Minibinder variants against Archaeoglobus fulgidus elongation factor 1-beta

This site on elongation factor 1-beta from Archaeoglobus fulgidus mixes nonpolar side chains with acidic ones across strands and loops. A binder has to cover the greasy surface while leaving nearby charges and backbone groups either in water or paired with polar partners. The starting design is a helical minibinder of 72 residues.

Target sequence: MGSVMMKIRVMPSDVDVDLNEVLEKIKNIQMEGVEIRDSAIQPIAFGLKAIVLMAVMPDMEGIGDRYIEEIGKIEGVESVEIEDMELL

Starting binder: SAIARFYRYLRHKGLSTELARELIEALHRIEQGGDEAAVRRAERLLERLRGRPRSFLRRVYDRVLRRYRARQ

The two are predicted to dock like this:
């Protein structure tokens, strides 16, 4: 059973959302086998910024979707996108 | 691209295809060292918005405008 690395982009609901607070809440998500390998706050356009994550998890059906869903429940998150997936 | 991501974000917030594109074009032109015509166009487009997208885009526009004014 291998692992998957996912590049995830988390878009805030507004320009004044505290992305550092959102990132801390993301890090506190308790999901077995899910590990954040890297994270950054990156500009998008016109002053809007997003969180970019590199997360590793077991290559198991539904685990990625559940992780995305949990991130989406965080206050201040507008949308969550998987930008890339790679088997490790 | 960054612009494509911002377009999708605006569509997610409920802007029409046309209004999203027009706003992005005006905002981009202002950022590129634009002119007062681009500023006036952005103001007119903002007046067409209602609700939460209007508030969000007013804040975006204010940030872009502030940087433009600082360069004048």
């Amino acid at each position: 059973m291998g692992s998957v690395m996912m590049k995830i982009r988390v878009m805030p609901s507004d320009v004044d959302v505290d992305l550092n607070e959102v990132l801390e809440k993301i890090k506190n998500i308790q999901m077995e086998g899910v590990e954040i390998r890297d994270s950054a706050i990156q500009p998008i356009a016109f002053g809007l910024k997003a969180i970019v994550l590199m997360a590793v998890m077991p290559d198991m059906e539904g685990i990625g979707d559940r992780y995305i869903e949990e991130i989406g429940k965080i206050e201040g998150v507008e949308s969550v996108e998987i930008e890339d997936m790679e088997l490790l | 691209s960054a612009i494509a991501r911002f377009y999708r974000y605006l569509r997610h917030k409920g802007l029409s295809t046309e209004l999203a594109r027009e706003l992005i074009e005006a905002l981009h032109r202002i950022e590129q060292g634009g002119d007062e015509a681009a500023v006036r166009r952005a103001e007119r487009l903002l007046e067409r918005l209602r609700g939460r997208p209007r508030s969000f885009l007013r804040r975006v526009y204010d940030r872009v405008l502030r940087r433009y004014r600082a360069r004048q």

All structures and binding outcomes here are computed, not measured. Each variant makes replacements in the binder, starting from the running best, and is compared with that design.

The variant with p.Phe56Val and p.Val60Trp in helix 4 is less likely to bind, by the model. Trp60 keeps contact with target Phe46, hydrogen bonds to its backbone and reaches target Val15, which the shortened residue 56 gives up. Binder Tyr9 and His12 each lose a hydrogen bond to the target backbone, so disturbance of helix 1 may outweigh the local gain.

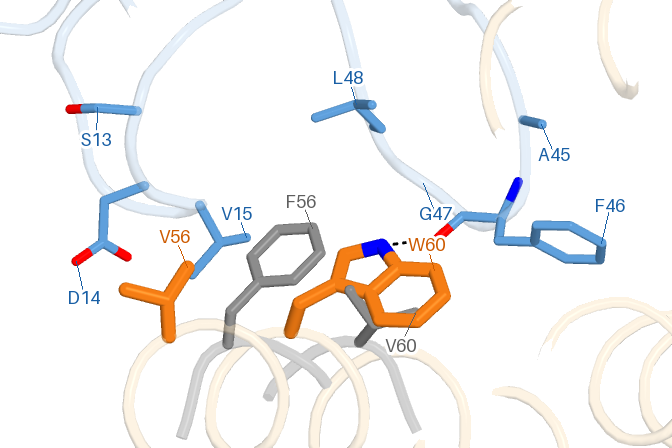
p.Val60Trp and p.Phe56Val near target Asp14, Val15 and Phe46, with old side chains gray, new ones orange and target residues blue. Here and below, any dashes link polar atoms that lie close in one sampled model; some don't hold up in repeat predictions, and the text doesn't count them.

Combining p.Arg8Ala and p.Tyr9His in helix 1 leaves predicted binding about the same, and the start remains the running best. Ala8 loses the salt bridge to target Glu81. His9 still lies against target Met11, Leu48 and Glu78 and bonds to the Pro12 backbone, suggesting that a smaller polar ring can do much of tyrosine's work.

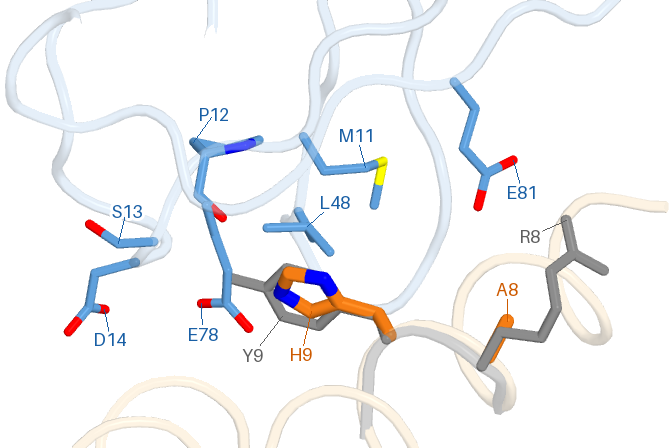
p.Tyr9His and p.Arg8Ala with target Met11, Pro12, Leu48, Glu78 and Glu81.

On its own, p.Arg59Tyr in helix 4 is predicted to destabilize the complex greatly. Arg59 forms a salt bridge with target Asp14 and rests against Val15. Losing a positive charge beside this acidic loop is a plausible cause, but the modelled placement is too uncertain to say what tyrosine touches.

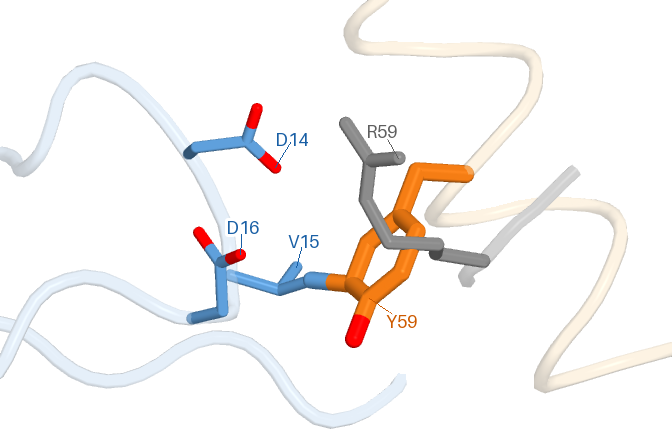
p.Arg59Tyr beside target Asp14, Val15 and Asp16.

With p.Tyr9Val and p.Arg63Ile, the binder is about as likely to bind, by the model, and neither replacement is kept. Val9 touches only target Leu48 and lacks tyrosine's hydrogen bonds to the Pro12 and Ser13 backbone. In helix 4, Ile63 retains target Val15 and adds Gly47, which might offset those losses.

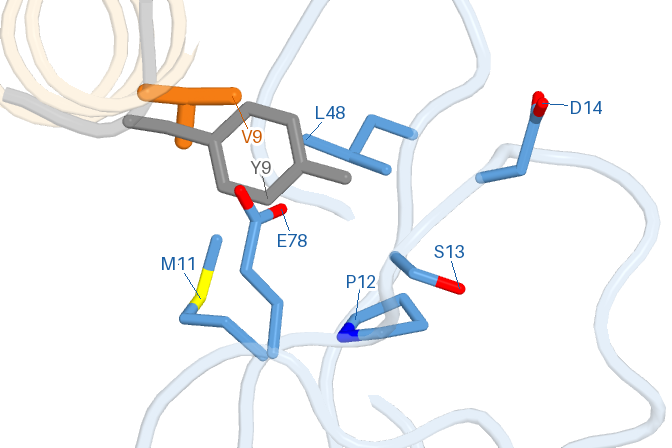
p.Tyr9Val among target Met11, Pro12, Ser13 and Leu48.

The pair p.Phe56Leu and p.Val60Ile is predicted to destabilize the complex. Residue 56 trades target Val15 for Ser13, while residue 60 leaves target Phe46 for Val15. Binder Tyr9 and His12 again lose backbone hydrogen bonds. Both variants that remove the Phe56 ring fare worse, but both also alter position 60, so the cause stays open.

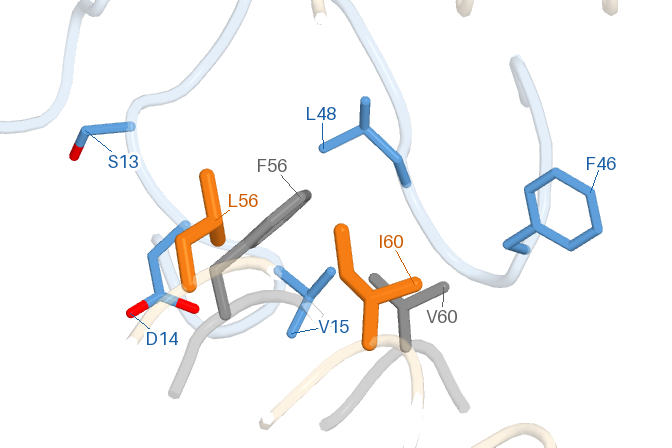
p.Phe56Leu and p.Val60Ile with target Ser13, Asp14, Val15 and Phe46.

Together, p.Lys13Met and p.Arg63His make binding less likely, by the model. Lys13, in helix 1, pairs with target Glu78 and hydrogen bonds to the Ser13 backbone, whereas methionine finds no lasting partner. His63 touches target Val15 as arginine does. The lost polar contacts could explain the result, though neither replacement is isolated.

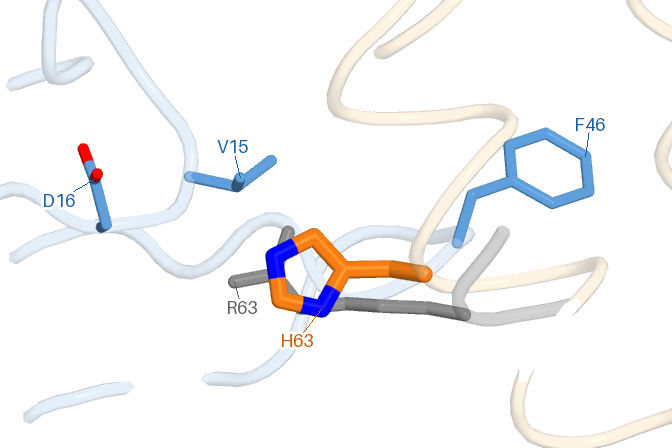
p.Arg63His near target Val15, Asp16 and Phe46.

Introducing p.Leu27Met in helix 2 with p.Val60Ile has little effect on predicted stability, so the starting design still stands. Both new side chains maintain contact with target Phe46. Ile60 also reaches target Val15, but binder Phe56 and Arg59 lose it, so the packing seems merely redistributed.

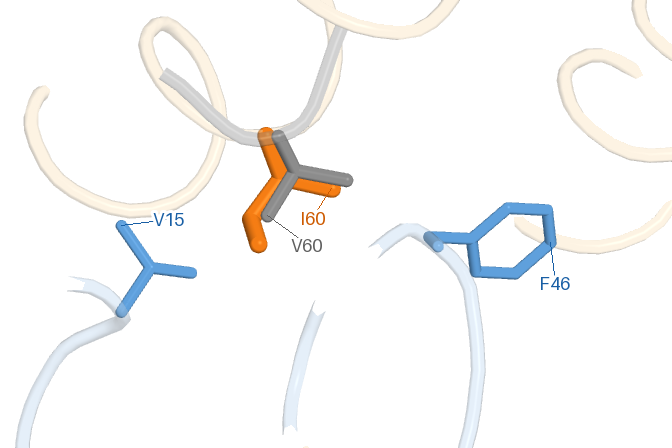
p.Val60Ile with target Val15 and Phe46.

The single replacement p.His28Met in helix 2 is predicted to stabilize the complex, and this variant becomes the running best. Histidine only grazes target Phe46, while methionine packs against it. A flexible, nonpolar side chain probably covers the aromatic ring better than a polar imidazole can.

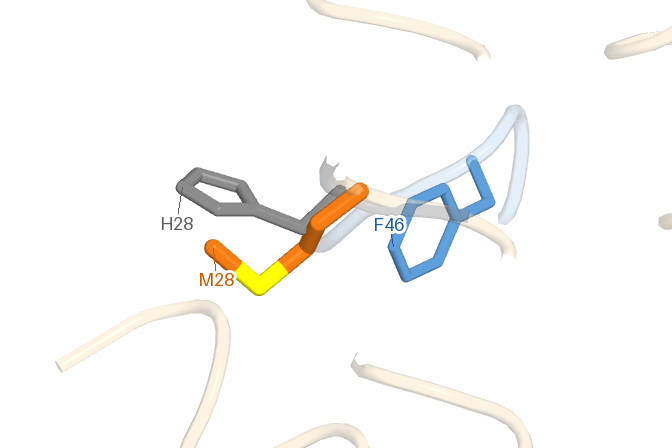
p.His28Met beside target Phe46.

The variant carrying p.Met28His and p.Val60Ile is less likely to bind, by the model, so Met28 stays. The restored histidine hardly reaches target Phe46, and residue 60 shifts from that ring to target Val15. Reduced cover of Phe46 from both helices is a reasonable explanation.

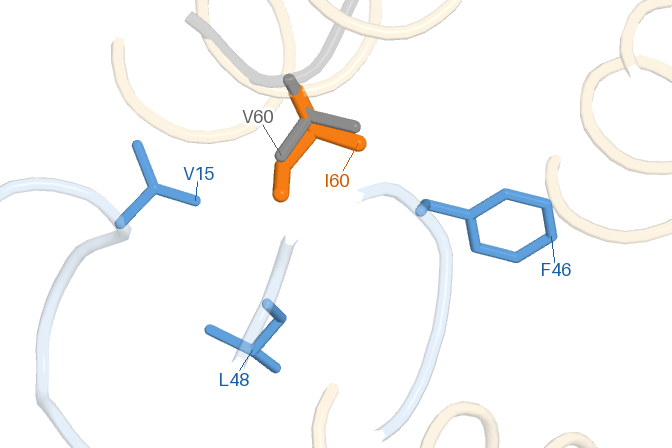
p.Val60Ile near target Val15, Phe46 and Leu48.

With p.Ile24Val and p.Arg59Lys, the binder is more likely to bind, by the model, and both are carried forward. Residue 24, in helix 2, has only marginal contact with target Phe46 before and after. Lys59 preserves the salt bridges that arginine now makes to target Asp14 and Asp16, stays against Val15 and adds packing on Asp14. Lysine may fit this loop more snugly, though Val24 could also contribute.

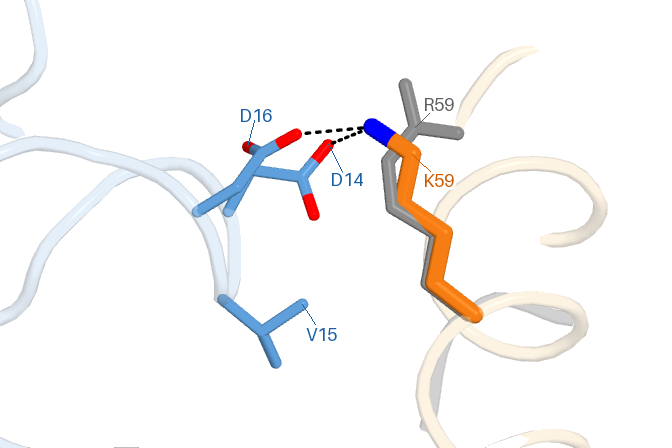
p.Arg59Lys with target Asp14, Val15 and Asp16.

In helix 1, p.Arg5Tyr with p.His12Asn is predicted to destabilize the complex severely. Tyr5 removes a positive charge from beside target Arg9, but it loses Ile44 and exchanges the Glu83 salt bridge for a hydrogen bond. Asn12 gives up histidine's hydrogen bonds to target Glu78 and its packing on Glu78 and Ser79. New bonds from the binder's N-terminus to the target Ile44 backbone apparently cannot compensate.

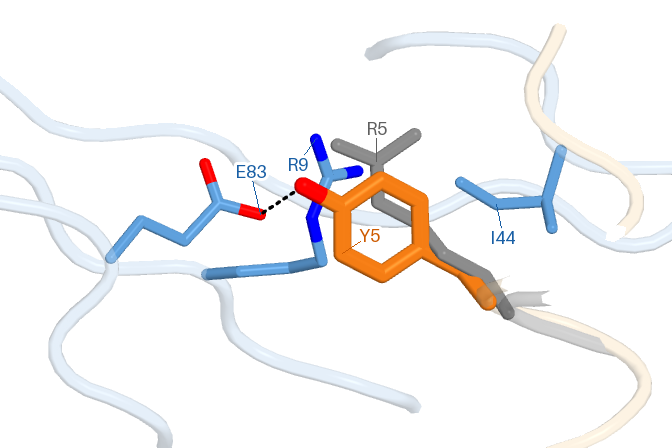
p.Arg5Tyr among target Arg9, Ile44 and Glu83.

The combination of p.Ala2Ser and p.Val60Thr is predicted to stabilize the complex and gives a new running best. Early in helix 1, Ala2 only brushes target Ile44 and Ala45, whereas serine packs against Ile44 and hydrogen bonds to its backbone. Thr60, similar in shape to valine, stays on target Phe46. The added hydrogen bond is a plausible source of the gain, but Ser2 is not tested alone.

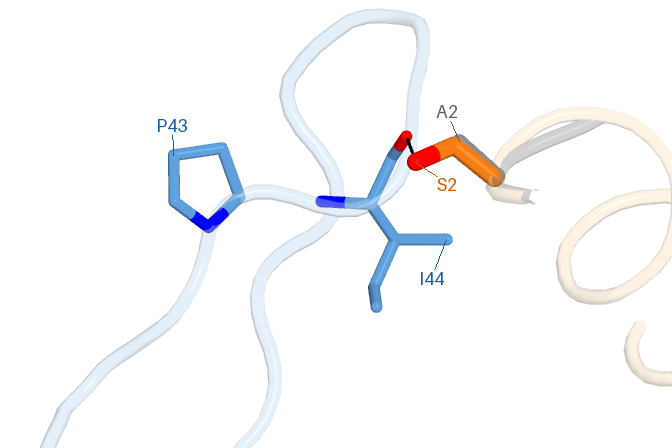
p.Ala2Ser beside target Pro43 and Ile44.

By itself, p.Phe6Val in helix 1 makes binding far less likely, by the model. Phe6 spans target Ala45, Phe46 and Leu48, while valine reaches only Phe46. Binder Tyr9 also loses contacts with target Pro12 and Ser13, and binder Phe56 loses Val15. The large ring probably both fills space and supports its neighbors.

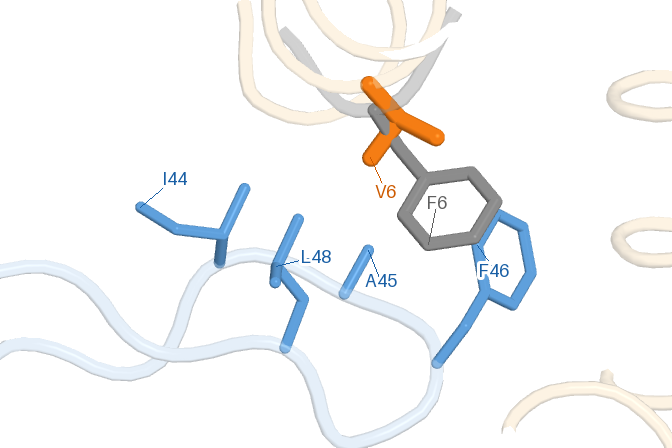
p.Phe6Val with target Ala45, Phe46 and Leu48.

Pairing p.Tyr9Phe with p.Lys13Met leaves predicted stability roughly unchanged, and the running best is retained. Phe9 still packs against target Met11, Leu48 and Glu78, but both positions lose their backbone hydrogen bonds, and the Glu78 salt bridge disappears. Binder Arg52 picks up a hydrogen bond to the target Ser13 backbone, possibly compensating.

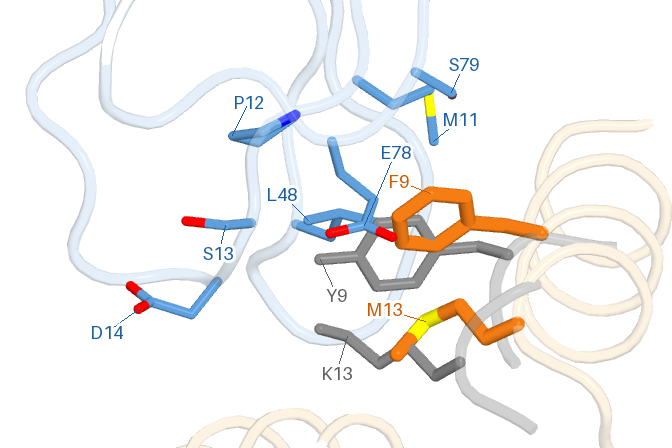
p.Tyr9Phe and p.Lys13Met near target Met11, Pro12, Ser13 and Glu78.

Taken alone, p.Tyr9Phe is predicted to destabilize the complex. Removing the hydroxyl again costs the hydrogen bonds to target Pro12 and Ser13, this time with no new bond from binder Arg52. Binder Phe56 and Lys59 also lose target Val15. The hydroxyl appears useful in this setting, although the contacts do not fully explain why paired variants tolerate its loss.

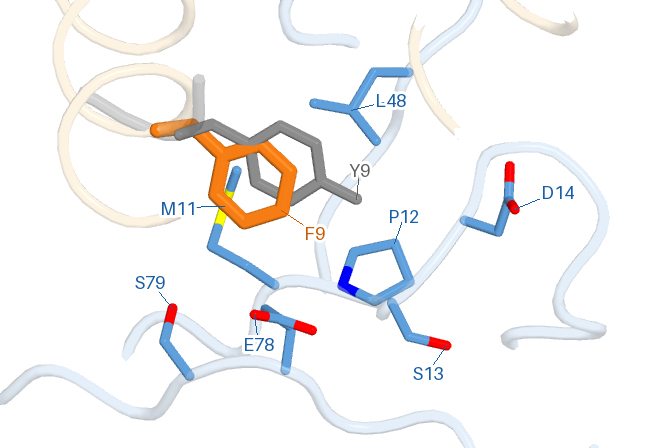
p.Tyr9Phe near target Met11, Pro12, Ser13 and Leu48.

The overall best design carries p.Ala2Ser, p.Ile24Val, p.His28Met, p.Arg59Lys and p.Val60Thr. By the model, it is far more likely to bind than the start, and its interface is predicted with moderate confidence.

Final binder: SSIARFYRYLRHKGLSTELARELVEALMRIEQGGDEAAVRRAERLLERLRGRPRSFLRKTYDRVLRRYRARQ

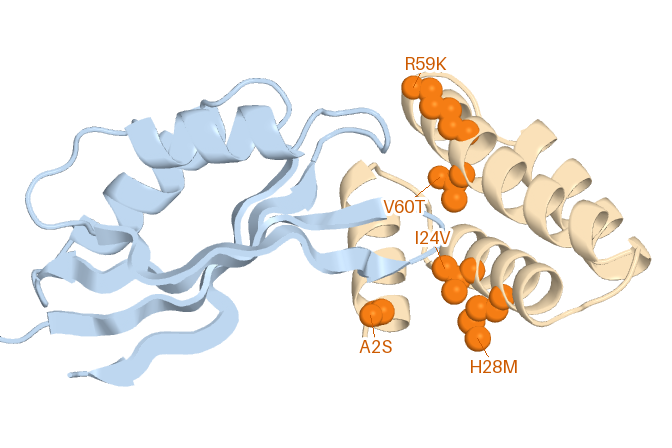
The final complex, with the target pale blue, the binder pale orange and side chains that differ from the start as orange spheres.

The predictions favor a binder that surrounds target Phe46 with mostly nonpolar surface, supplied here by Ile3, Phe6, Leu27, Met28, Glu31, Thr60 and Val64. The clearest evidence supports a large aromatic ring at position 6 and methionine at 28. Around this core, they favor a positive side chain at 59 for target Asp14 and Asp16, and tyrosine at 9 for the target Pro12 and Ser13 backbone, although position 9 accepts other residues in some combinations.

Less directly, paired variants support serine at 2 for the target Ile44 backbone, arginine at 5 and histidine at 12 for target Glu83 and Glu78, and phenylalanine at 56 alongside a compact residue at 60. The changes to avoid most, on these predictions, are shrinking binder Phe6, exchanging the charge at 59 for a neutral ring, and giving up Arg5 and His12 together.